The target was a DUF3592 domain-containing protein from Chitinophagaceae, possibly a single domain of it.

Target sequence: MQDKAINKYIKYILFGGILLGITYMFFTGRIMSEKLKEKGVYKLGIISDIRNGKNGALHTCNYIYHGESFTTKFTAAGLGLQKGNLIFINFLPSDPKVCNPLYEIKVPPCLTIESSPEEGWKKLPPDTCR

Starting minibinder: DPFFHFGAFLFFLRLNFEIFRILENFDDPEALREYIDELFDPEVIRDFLEMAGSGASNPGRLFAFSPYVFERASKKLLDRIRERRRRRQ

Predicted structure:
């Protein structure tokens, strides 16, 4: 029995698993992103919680569509976000649980949670806060 | 964002191939075990599952999470390989 032989199979399984996982996440992410671009709307969501961790912070964001509340979570580091901060959320009106939190896009400072139209924006609003 | 995901995709593919080539030429079972332990840290797994279960476009956000996990684990592995090479000289 060889520890080297077992270690070799572990390396192949790890490599193959990571490769398949990366490929799966890329293609499914692109499919969903295209669906959101075509049929999605934009609204503002509010950061309700941040839990720090060793690989960044887990942010919880809430948004409302047609009087119903939705929650999405994302992990990121170095954003400088705090509870009460706003981010854009891109979601499907037909199924608002399907969303993409756009935390890399700066929200113009003049916008408030009430700035979002009831049906949402079809395109991101321009920064006209002069 | 398609361009962000495509760039991350290429980066992770290259990183995964480079790590595999290093592990193929570097026979250290403890280093391999440590690499696996960093990738499957319970805190990382918990955050991953909470994020995936939140109902968003989960695959795209998993790319945003992945750089921190891979970078940290790969950095530790590379540092260990560099230290061993230094001792052999």
């Amino acid at each position: 029995m060889q520890d080297k032989a077992i270690n070799k199979y572990i390396k192949y399984i790890l490599f193959g698993g990571i490769l398949l996982g990366i490929t799966y996440m890329f293609f499914t992410g692109r499919i969903m992103s295209e669906k959101l671009k075509e049929k999605g709307v934009y609204k503002l969501g509010i950061i309700s919680d941040i839990r720090n961790g060793k690989n960044g912070a887990l942010h919880t964001c809430n948004y409302i569509y047609h009087g119903e509340s939705f929650t999405t979570k994302f992990t990121a580091a170095g954003l400088g976000l705090q509870k009460g901060n706003l981010i854009f959320i891109n979601f499907l009106p037909s199924d608002p649980k399907v969303c993409n939190p756009l935390y890399e896009i700066k929200v113009p400072p003049c916008l408030t949670i009430e700035s979002s139209p009831e049906e949402g924006w079809k395109k991101l609003p321009p920064d006209t806060c002069r | 964002d398609p361009f962000f995901h495509f760039g991350a995709f290429l980066f992770f593919l290259r990183l995964n191939f480079e790590i595999f080539r290093i592990l193929e030429n570097f026979d250290d079972p403890e280093a391999l075990r440590e690499y696996i332990d960093e990738l499957f840290d319970p805190e990382v797994i918990r955050d991953f599952l909470e994020m995936a279960g939140s109902g968003a476009s989960n695959p795209g956000r998993l790319f945003a999470f992945s750089p921190y996990v891979f970078e940290r684990a790969s950095k530790k592995l590379l540092d260990r390989i560099r230290e061993r090479r230094r001792r052999r000289q």

Every structure and binding outcome here came from computation, and none was measured.

## Trial 1: P29V+F70T

In the starting design, the first baseline, Pro29 grazed the target's Asn7 and Phe70 rested against its Ile18. The variant was predicted to bind more weakly and was dropped. It had no reliable pose. Trading an aromatic ring for a small polar side chain may have cost hydrophobic contact, but the two replacements could not be separated.

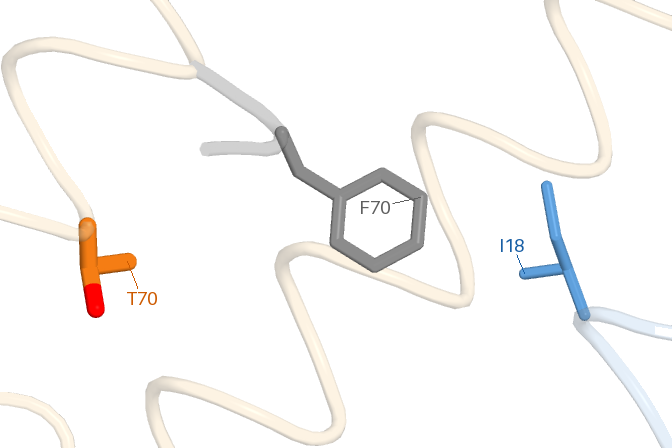
F70T near the target's Ile18, with the old side chain in gray, the new one in orange and target residues in blue. In every panel, a dashed line is a polar contact in that particular model; a bond that most other predictions lack is treated as absent in the text.

## Trial 2: E24L+M51I

Binder Glu24 had no consistent partner, while Met51 lay against the target's Lys73 and Thr75. Predicted affinity was higher, and this became the baseline. Leu24 brushed the target's Lys11 and Tyr12, and Ile51 met its Leu58 and Lys73. Both placed branched hydrocarbon beside nonpolar parts of target side chains, so either could have helped.

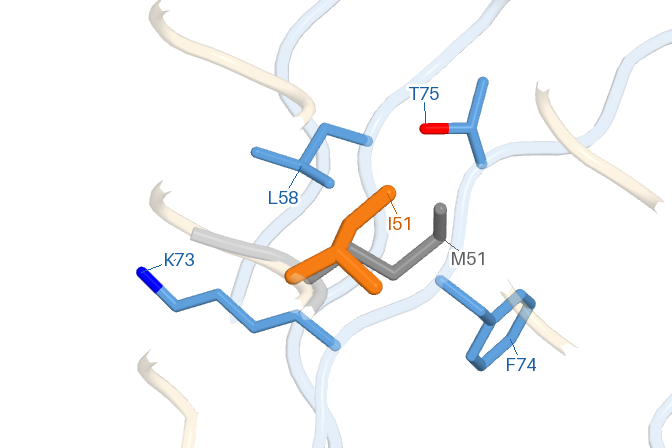
M51I with the target's Leu58, Lys73, Phe74 and Thr75.

## Trial 3: P2A+I22E+V69A

Binder Pro2 leaned on the target's Glu104, Val69 just reached its Asn55, and Ile22 made no lasting contact. The result was a large predicted loss, so the baseline stayed. The variant could not be placed with confidence. A charge at position 22 might have disturbed the binder's own helix packing, though the contacts offered no clear explanation.

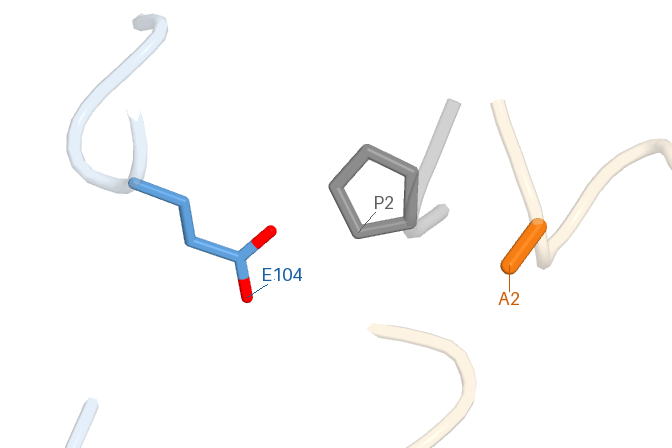
P2A beside the target's Glu104.

## Trial 4: F6I+F12Y+E50D

Binder Phe6 contacted the target's Phe26 and Phe12 skimmed its Ile22, while Glu50 formed salt bridges with its Arg51 and Lys73 and touched Leu58. Predicted binding was about the same, and the baseline was kept. Ile6 still met the target's Phe26 and Tyr12 settled on its Ile22. The shorter Asp50 kept the Arg51 bridge but lost Lys73. These conservative changes may have been individually minor or may have offset one another.

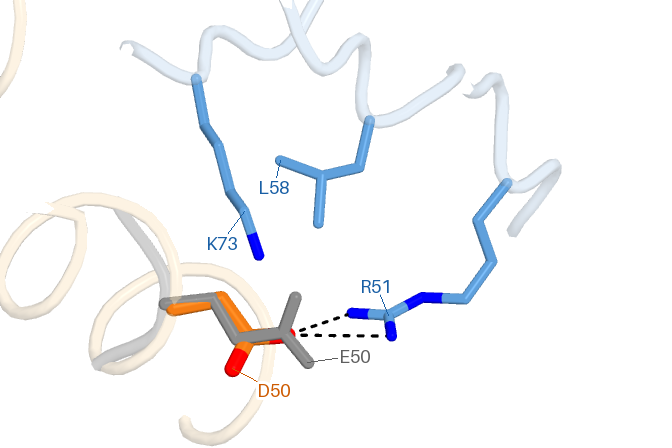
E50D among the target's Arg51, Leu58 and Lys73.

## Trial 5: I36V+D47S

Binder Ile36 sat against the target's Leu14, and Asp47 paired with its Arg51. This variant was predicted to bind much more weakly and was set aside. No dependable pose emerged. Valine shortened a hydrophobic side chain and serine removed a complementary charge, and either or both may have mattered.

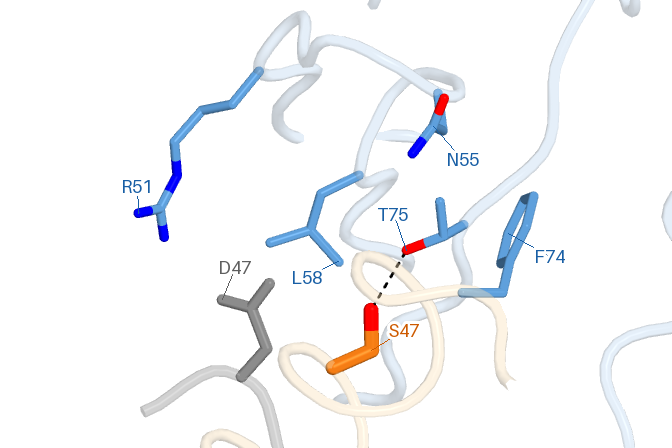
D47S with the target's Arg51, Asn55, Leu58 and Thr75.

## Trial 6: D1S+L32A+L62V

Binder Asp1 hydrogen-bonded to the target's Ser33, while Leu32 and Leu62 lay against its Lys11 and Met25, respectively. Predicted affinity was far lower, leaving the baseline in place. The pose was too uncertain to read. Shrinking two leucines at once plausibly left gaps along the target's helix.

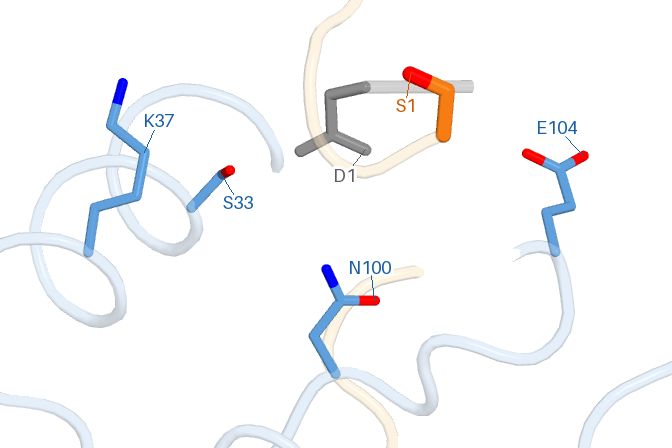
D1S near the target's Ser33, Lys37, Asn100 and Glu104.

## Trial 7: N16T+S57G+P67V

Binder Asn16 hydrogen-bonded to the backbone of the target's Phe15 and touched its Ile18. Ser57 grazed the target's Met32 and Lys97, and Pro67 had no regular partner. A large predicted gain made this the new baseline.

The new residues made only faint contact: Thr16 with the target's Phe15, Gly57 with Lys97 and Val67 with Ile22. Elsewhere, binder Phe12 settled against the target's Ile18 and Ile22. The benefit may have been indirect, since removing a proline restores a backbone hydrogen-bond donor in a helix and glycine lets a loop turn more freely.

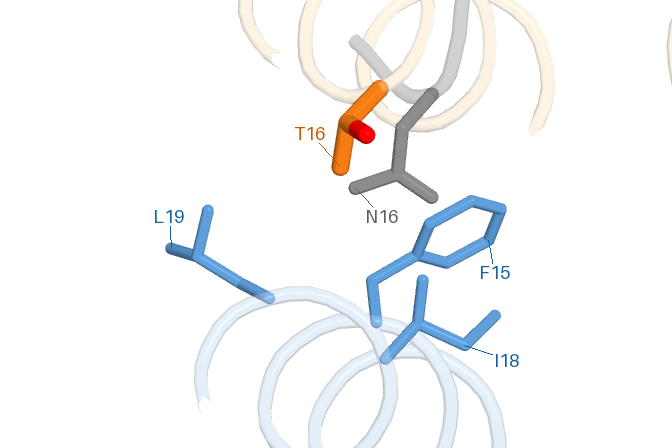
N16T beside the target's Phe15, Ile18 and Leu19.

## Trial 8: F20L+E43Y+S66F

Binder Phe20 covered the target's Lys11, Tyr12 and Phe15. Glu43 hydrogen-bonded with the target's Lys54–Asn55 loop, and Ser66 sat against its Ile22. The variant was predicted to bind far more weakly and was discarded. Leu20 retained only the target's Phe15, Tyr43 left the loop, and Phe66 met its Ile18 and Ile22. Lost loop bonds or crowding at position 66 could have been responsible.

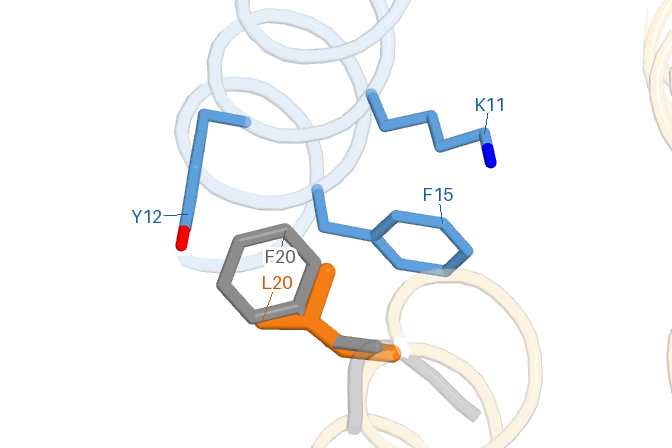
F20L with the target's Lys11, Tyr12 and Phe15.

## Trial 9: E38Q+R46Q+L62Y

Binder Glu38 just touched the target's Lys54, Arg46 lay against its Arg51 despite their like charges, and Leu62 contacted its Met25. Predicted affinity fell steeply, and the baseline held. Neither glutamine found a stable partner, while Tyr62 stayed on the target's Met25. Binder Phe12, Leu23 and Tyr35 each lost a hydrophobic contact, perhaps because the bulkier tyrosine shifted the fit.

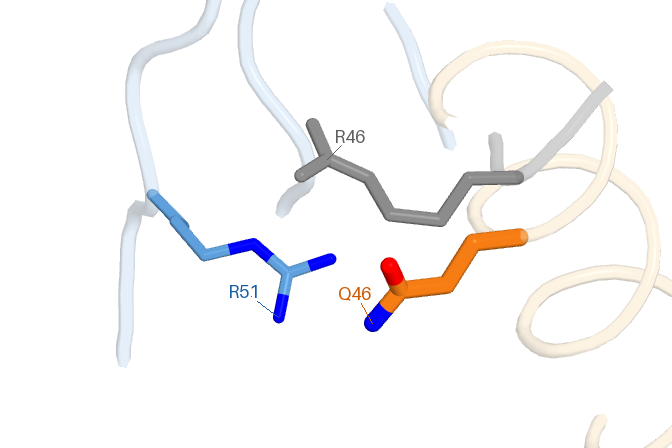
R46Q beside the target's Arg51.

## Trial 10: I19V+F20L+A64R

Binder Ile19 and Phe20 both contacted the target's Phe15, with Phe20 also reaching its Lys11 and Tyr12. Ala64 had no steady partner. This combination was predicted to bind more tightly and became the baseline.

Val19 and Leu20 kept the target's Phe15 covered, and Arg64 formed a salt bridge with its Glu104. That charge pair was a plausible source of the gain. The presence of F20L here also suggested that its companions had caused the loss in trial 8.

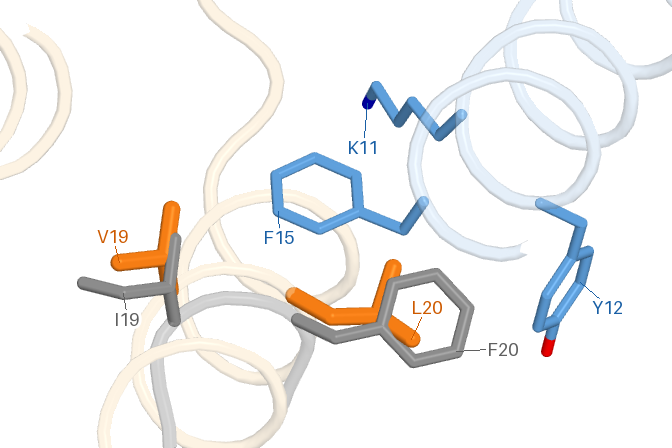
F20L and I19V near the target's Lys11, Tyr12 and Phe15.

## Trial 11: D1F+F12G+R61A

Binder Asp1 hydrogen-bonded to the target's Ser33, and Phe12 spanned its Ile18, Leu19 and Ile22. Arg61 hydrogen-bonded to the target's Thr72 and Lys73 backbone and touched Pro101. There was a large predicted loss, and the variant was dropped.

Phe1 brushed the target's Asn100, Ala61 met its Phe74, and Gly12 made no sustained contact. F12G was the likeliest cause, since it uncovered a hydrophobic patch and put a flexible residue into a helix.

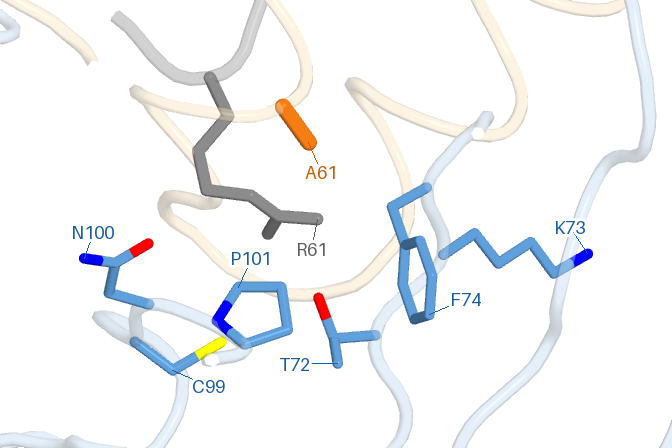
R61A with the target's Thr72, Lys73, Phe74 and Pro101.

## Trial 12: R46E+D47I

Binder Arg46 abutted the target's Arg51, while Asp47 formed a salt bridge with that arginine and a hydrogen bond with its Asn55. Predicted affinity was essentially unchanged, so the baseline remained. Glu46 took over the salt bridge, and Ile47 made only glancing contacts. Moving the acid by one position apparently compensated for its removal from 47.

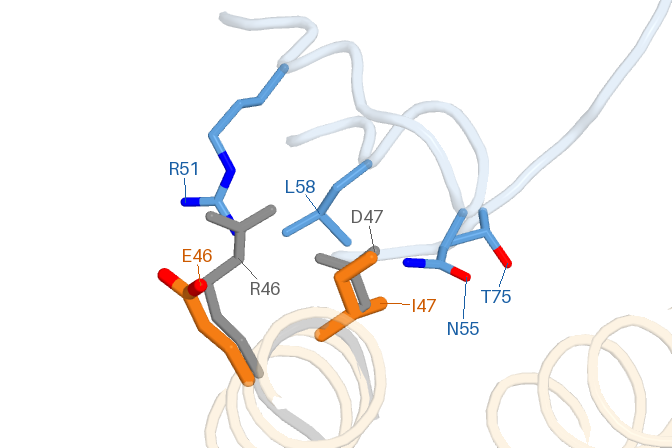
R46E and D47I near the target's Arg51, Asn55, Leu58 and Thr75.

## Trial 13: P2A+V44N

Binder Pro2 and Val44 lightly touched the target's Glu104 and Asn55, respectively. The pair was predicted to bind much more weakly and was not kept. Ala2 lost contact, while Asn44 hydrogen-bonded to the target's Asn55. The first helix appeared to shift, with binder Phe6 and Phe9 leaving the target's Phe26. P2A had now featured in two large predicted losses, although never alone.

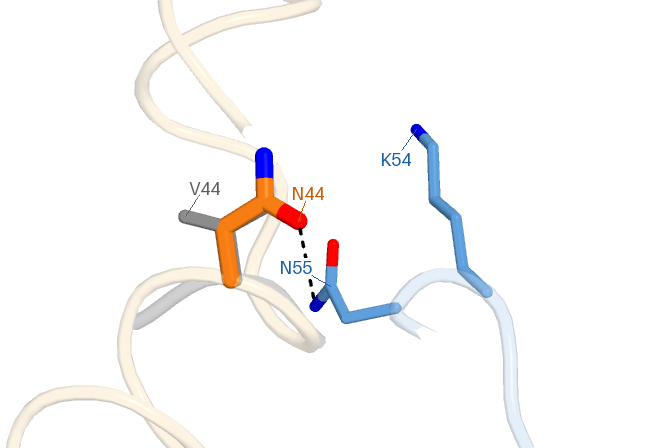
V44N beside the target's Lys54 and Asn55.

## Trial 14: E43K+P59L+F70L

Binder Glu43 hydrogen-bonded with the target's Lys54–Asn55 loop, Pro59 rested on its Tyr24, and Phe70 covered its Phe15 and Ile18. Predicted affinity was much lower, and the baseline stood. Lys43 disengaged, Leu59 met the target's Met25 and Thr28, and Leu70 kept only its Ile18. A positive charge near the target's Lys54 was probably unfavorable, and the smaller side chain at 70 may have added to the cost.

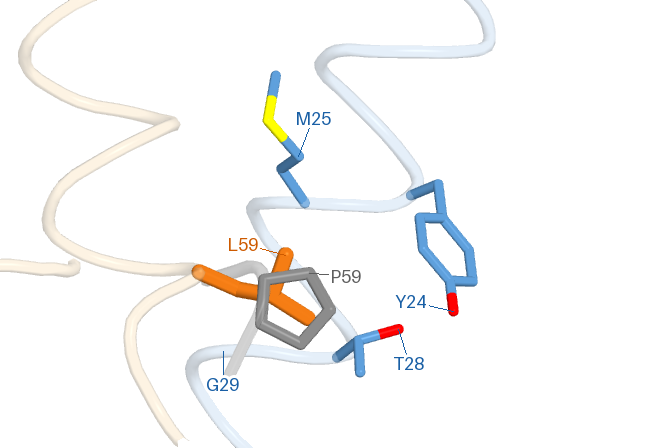
P59L with the target's Tyr24, Met25, Thr28 and Gly29.

## Trial 15: F6M+F9L+R46D

Binder Phe6 contacted the target's Phe26, Phe9 spanned its Thr23, Phe26 and Phe27, and Arg46 adjoined its Arg51. The replacements brought a large predicted loss and were discarded. None of the new residues held a target contact, even the potentially complementary Asp46. Since isoleucine at 6 and glutamate at 46 had been tolerated in other combinations, the missing ring at 9 was the leading suspect.

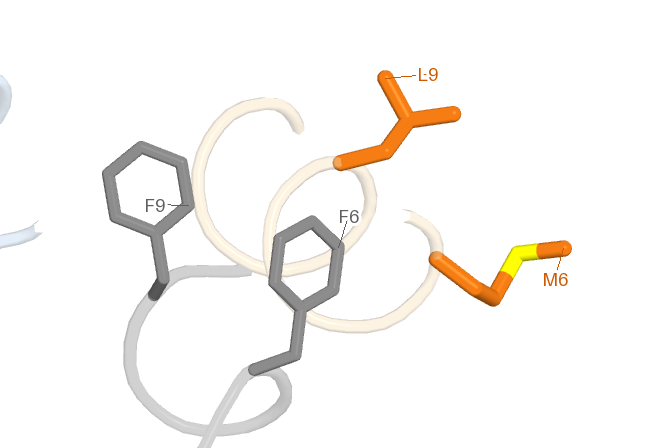
Close-up of F6M and F9L, with no target residue near enough to be drawn.

## Trial 16: F9Y+Y35F

Binder Phe9 lay across the target's Thr23, Phe26 and Phe27, and Tyr35 across its Leu14 and Phe15. Predicted binding hardly moved, and the baseline was retained. Both rings kept their partners, and Tyr9 added a hydrogen bond to the target's Thr23. The rings seemed to matter more than the hydroxyl groups.

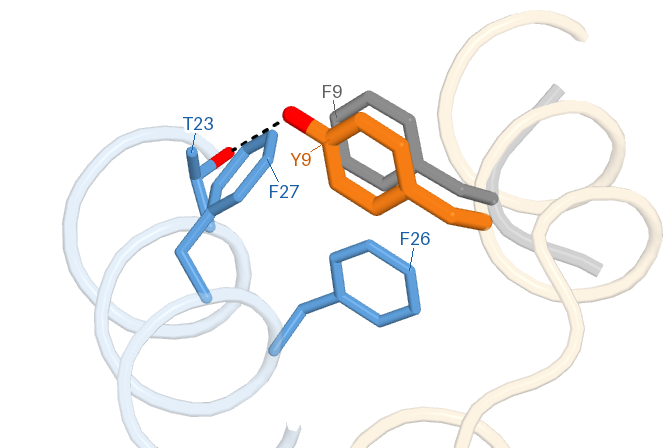
F9Y against the target's Thr23, Phe26 and Phe27.

## Trial 17: F9V+E50N+A56L

Binder Phe9 covered the target's Thr23, Phe26 and Phe27, Glu50 bridged its Arg51 and Lys73, and Ala56 grazed its Lys97 and Val98. The variant was predicted to bind far more weakly, so the baseline stayed. Val9 and Leu56 had no lasting contacts, and Asn50 offered a hydrogen bond to the target's Lys73 in place of both salt bridges. Losing the ring and the charge probably both hurt.

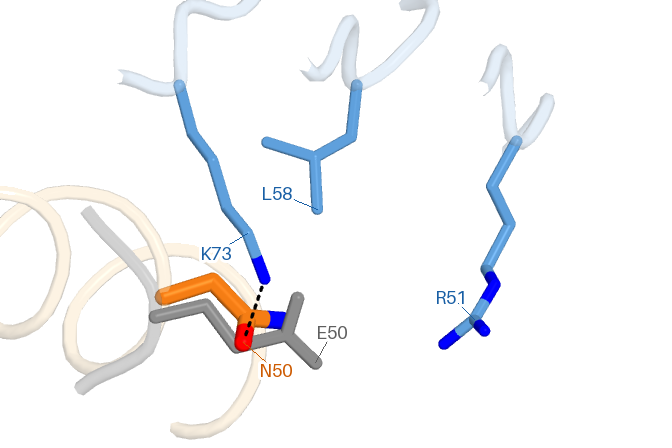
E50N among the target's Arg51, Leu58 and Lys73.

## Trial 18: F3A+H5E+R61P+Y68A

Binder Phe3 contacted the target's Tyr103, His5 skimmed its Phe26, and Tyr68 lay against its Asn55. Arg61 hydrogen-bonded to the target's Thr72 and Lys73 backbone and touched Pro101. A predicted gain followed, and all four replacements entered the baseline.

Ala3 lost contact and Ala68 kept little, but Glu5 formed a salt bridge with the target's Arg30. Pro61 nestled against the target's Phe74 and Pro101, while binder Asn58 took over the bond to its Lys73 backbone. The added charge pair and compact packing may both have contributed. Arginine at 61 was evidently dispensable here, consistent with F12G as the main problem in trial 11.

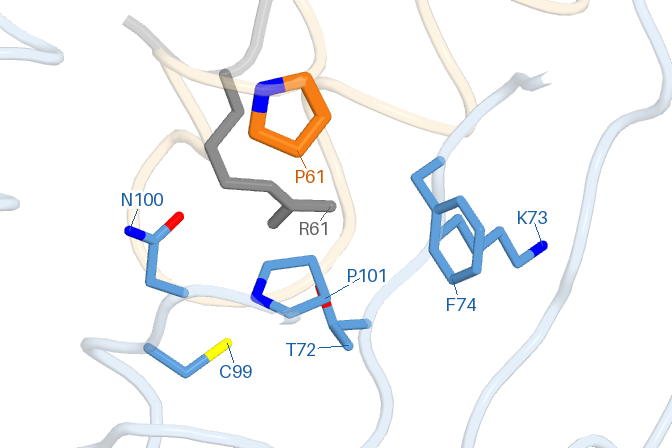
R61P with the target's Thr72, Lys73, Phe74 and Pro101.

## Trial 19: G7A+G53R

Neither Gly7 nor Gly53 of the binder consistently touched the target. Predicted affinity stayed about level, and the baseline was kept. Ala7 and Arg53 also made no steady contact, which probably explained the lack of effect.

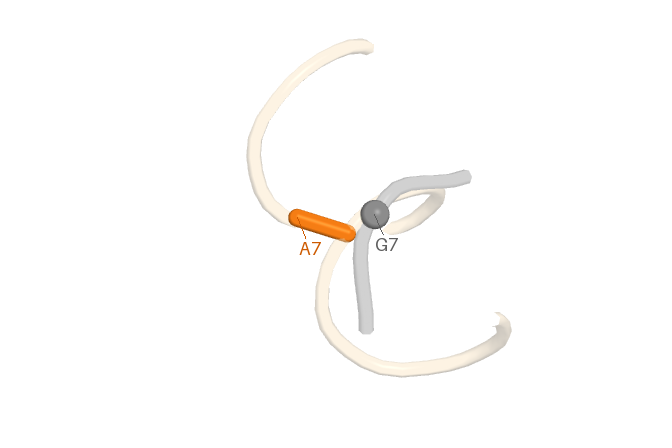
Close-up of G7A, with no target residue within drawing distance.

## The resulting design

The best design came from trial 18 and also carried the replacements from trials 2, 7 and 10. It had a confidently modelled interface and was predicted to bind much more tightly than the start.

Final sequence: DPAFEFGAFLFFLRLTFEVLRILLNFDDPEALREYIDELFDPEVIRDFLEIAGSGAGNPGPLFRFSVAVFERASKKLLDRIRERRRRRQ

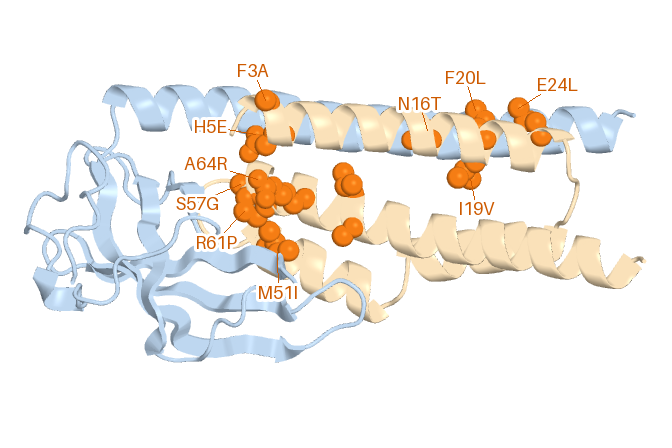
The whole final complex, with the target in pale blue, the binder in pale orange and side chains that differ from the start as orange spheres.

## What the predictions favored

Replacements were always made in groups, so preferences at single positions remained inferences. Above all, the predictions favored broad hydrophobic coverage of the target's helix from Lys11 to Phe26. That meant an aromatic ring at binder position 9 against the target's Thr23 and Phe26, and one at 12 over its Ile18, Leu19 and Ile22. Binder Tyr35 and Phe70 flanked the target's Phe15, while aliphatic side chains sufficed at 19, 20 and 24. Binder Ile36 covered the target's Leu14, and Leu62 and Phe63 its Met25.

Around this core, the predictions favored complementary charges: binder Glu5 for the target's Arg30, Glu43 near its Lys54, an acid at 47 or glutamate at 46 for its Arg51, an acid at 50 for Arg51 and Lys73, and Arg64 for its Glu104. Compact residues suited positions 57 and 61, as did valine in place of proline at 67.

Changes to avoid, judging by the predicted losses they accompanied, included removing the rings at 9, 12 or 70, resizing Leu62, putting a bulky ring at 66, and replacing Pro2 or Glu43. An added hydrogen bond did not by itself signal tighter predicted binding, particularly when hydrophobic coverage slipped.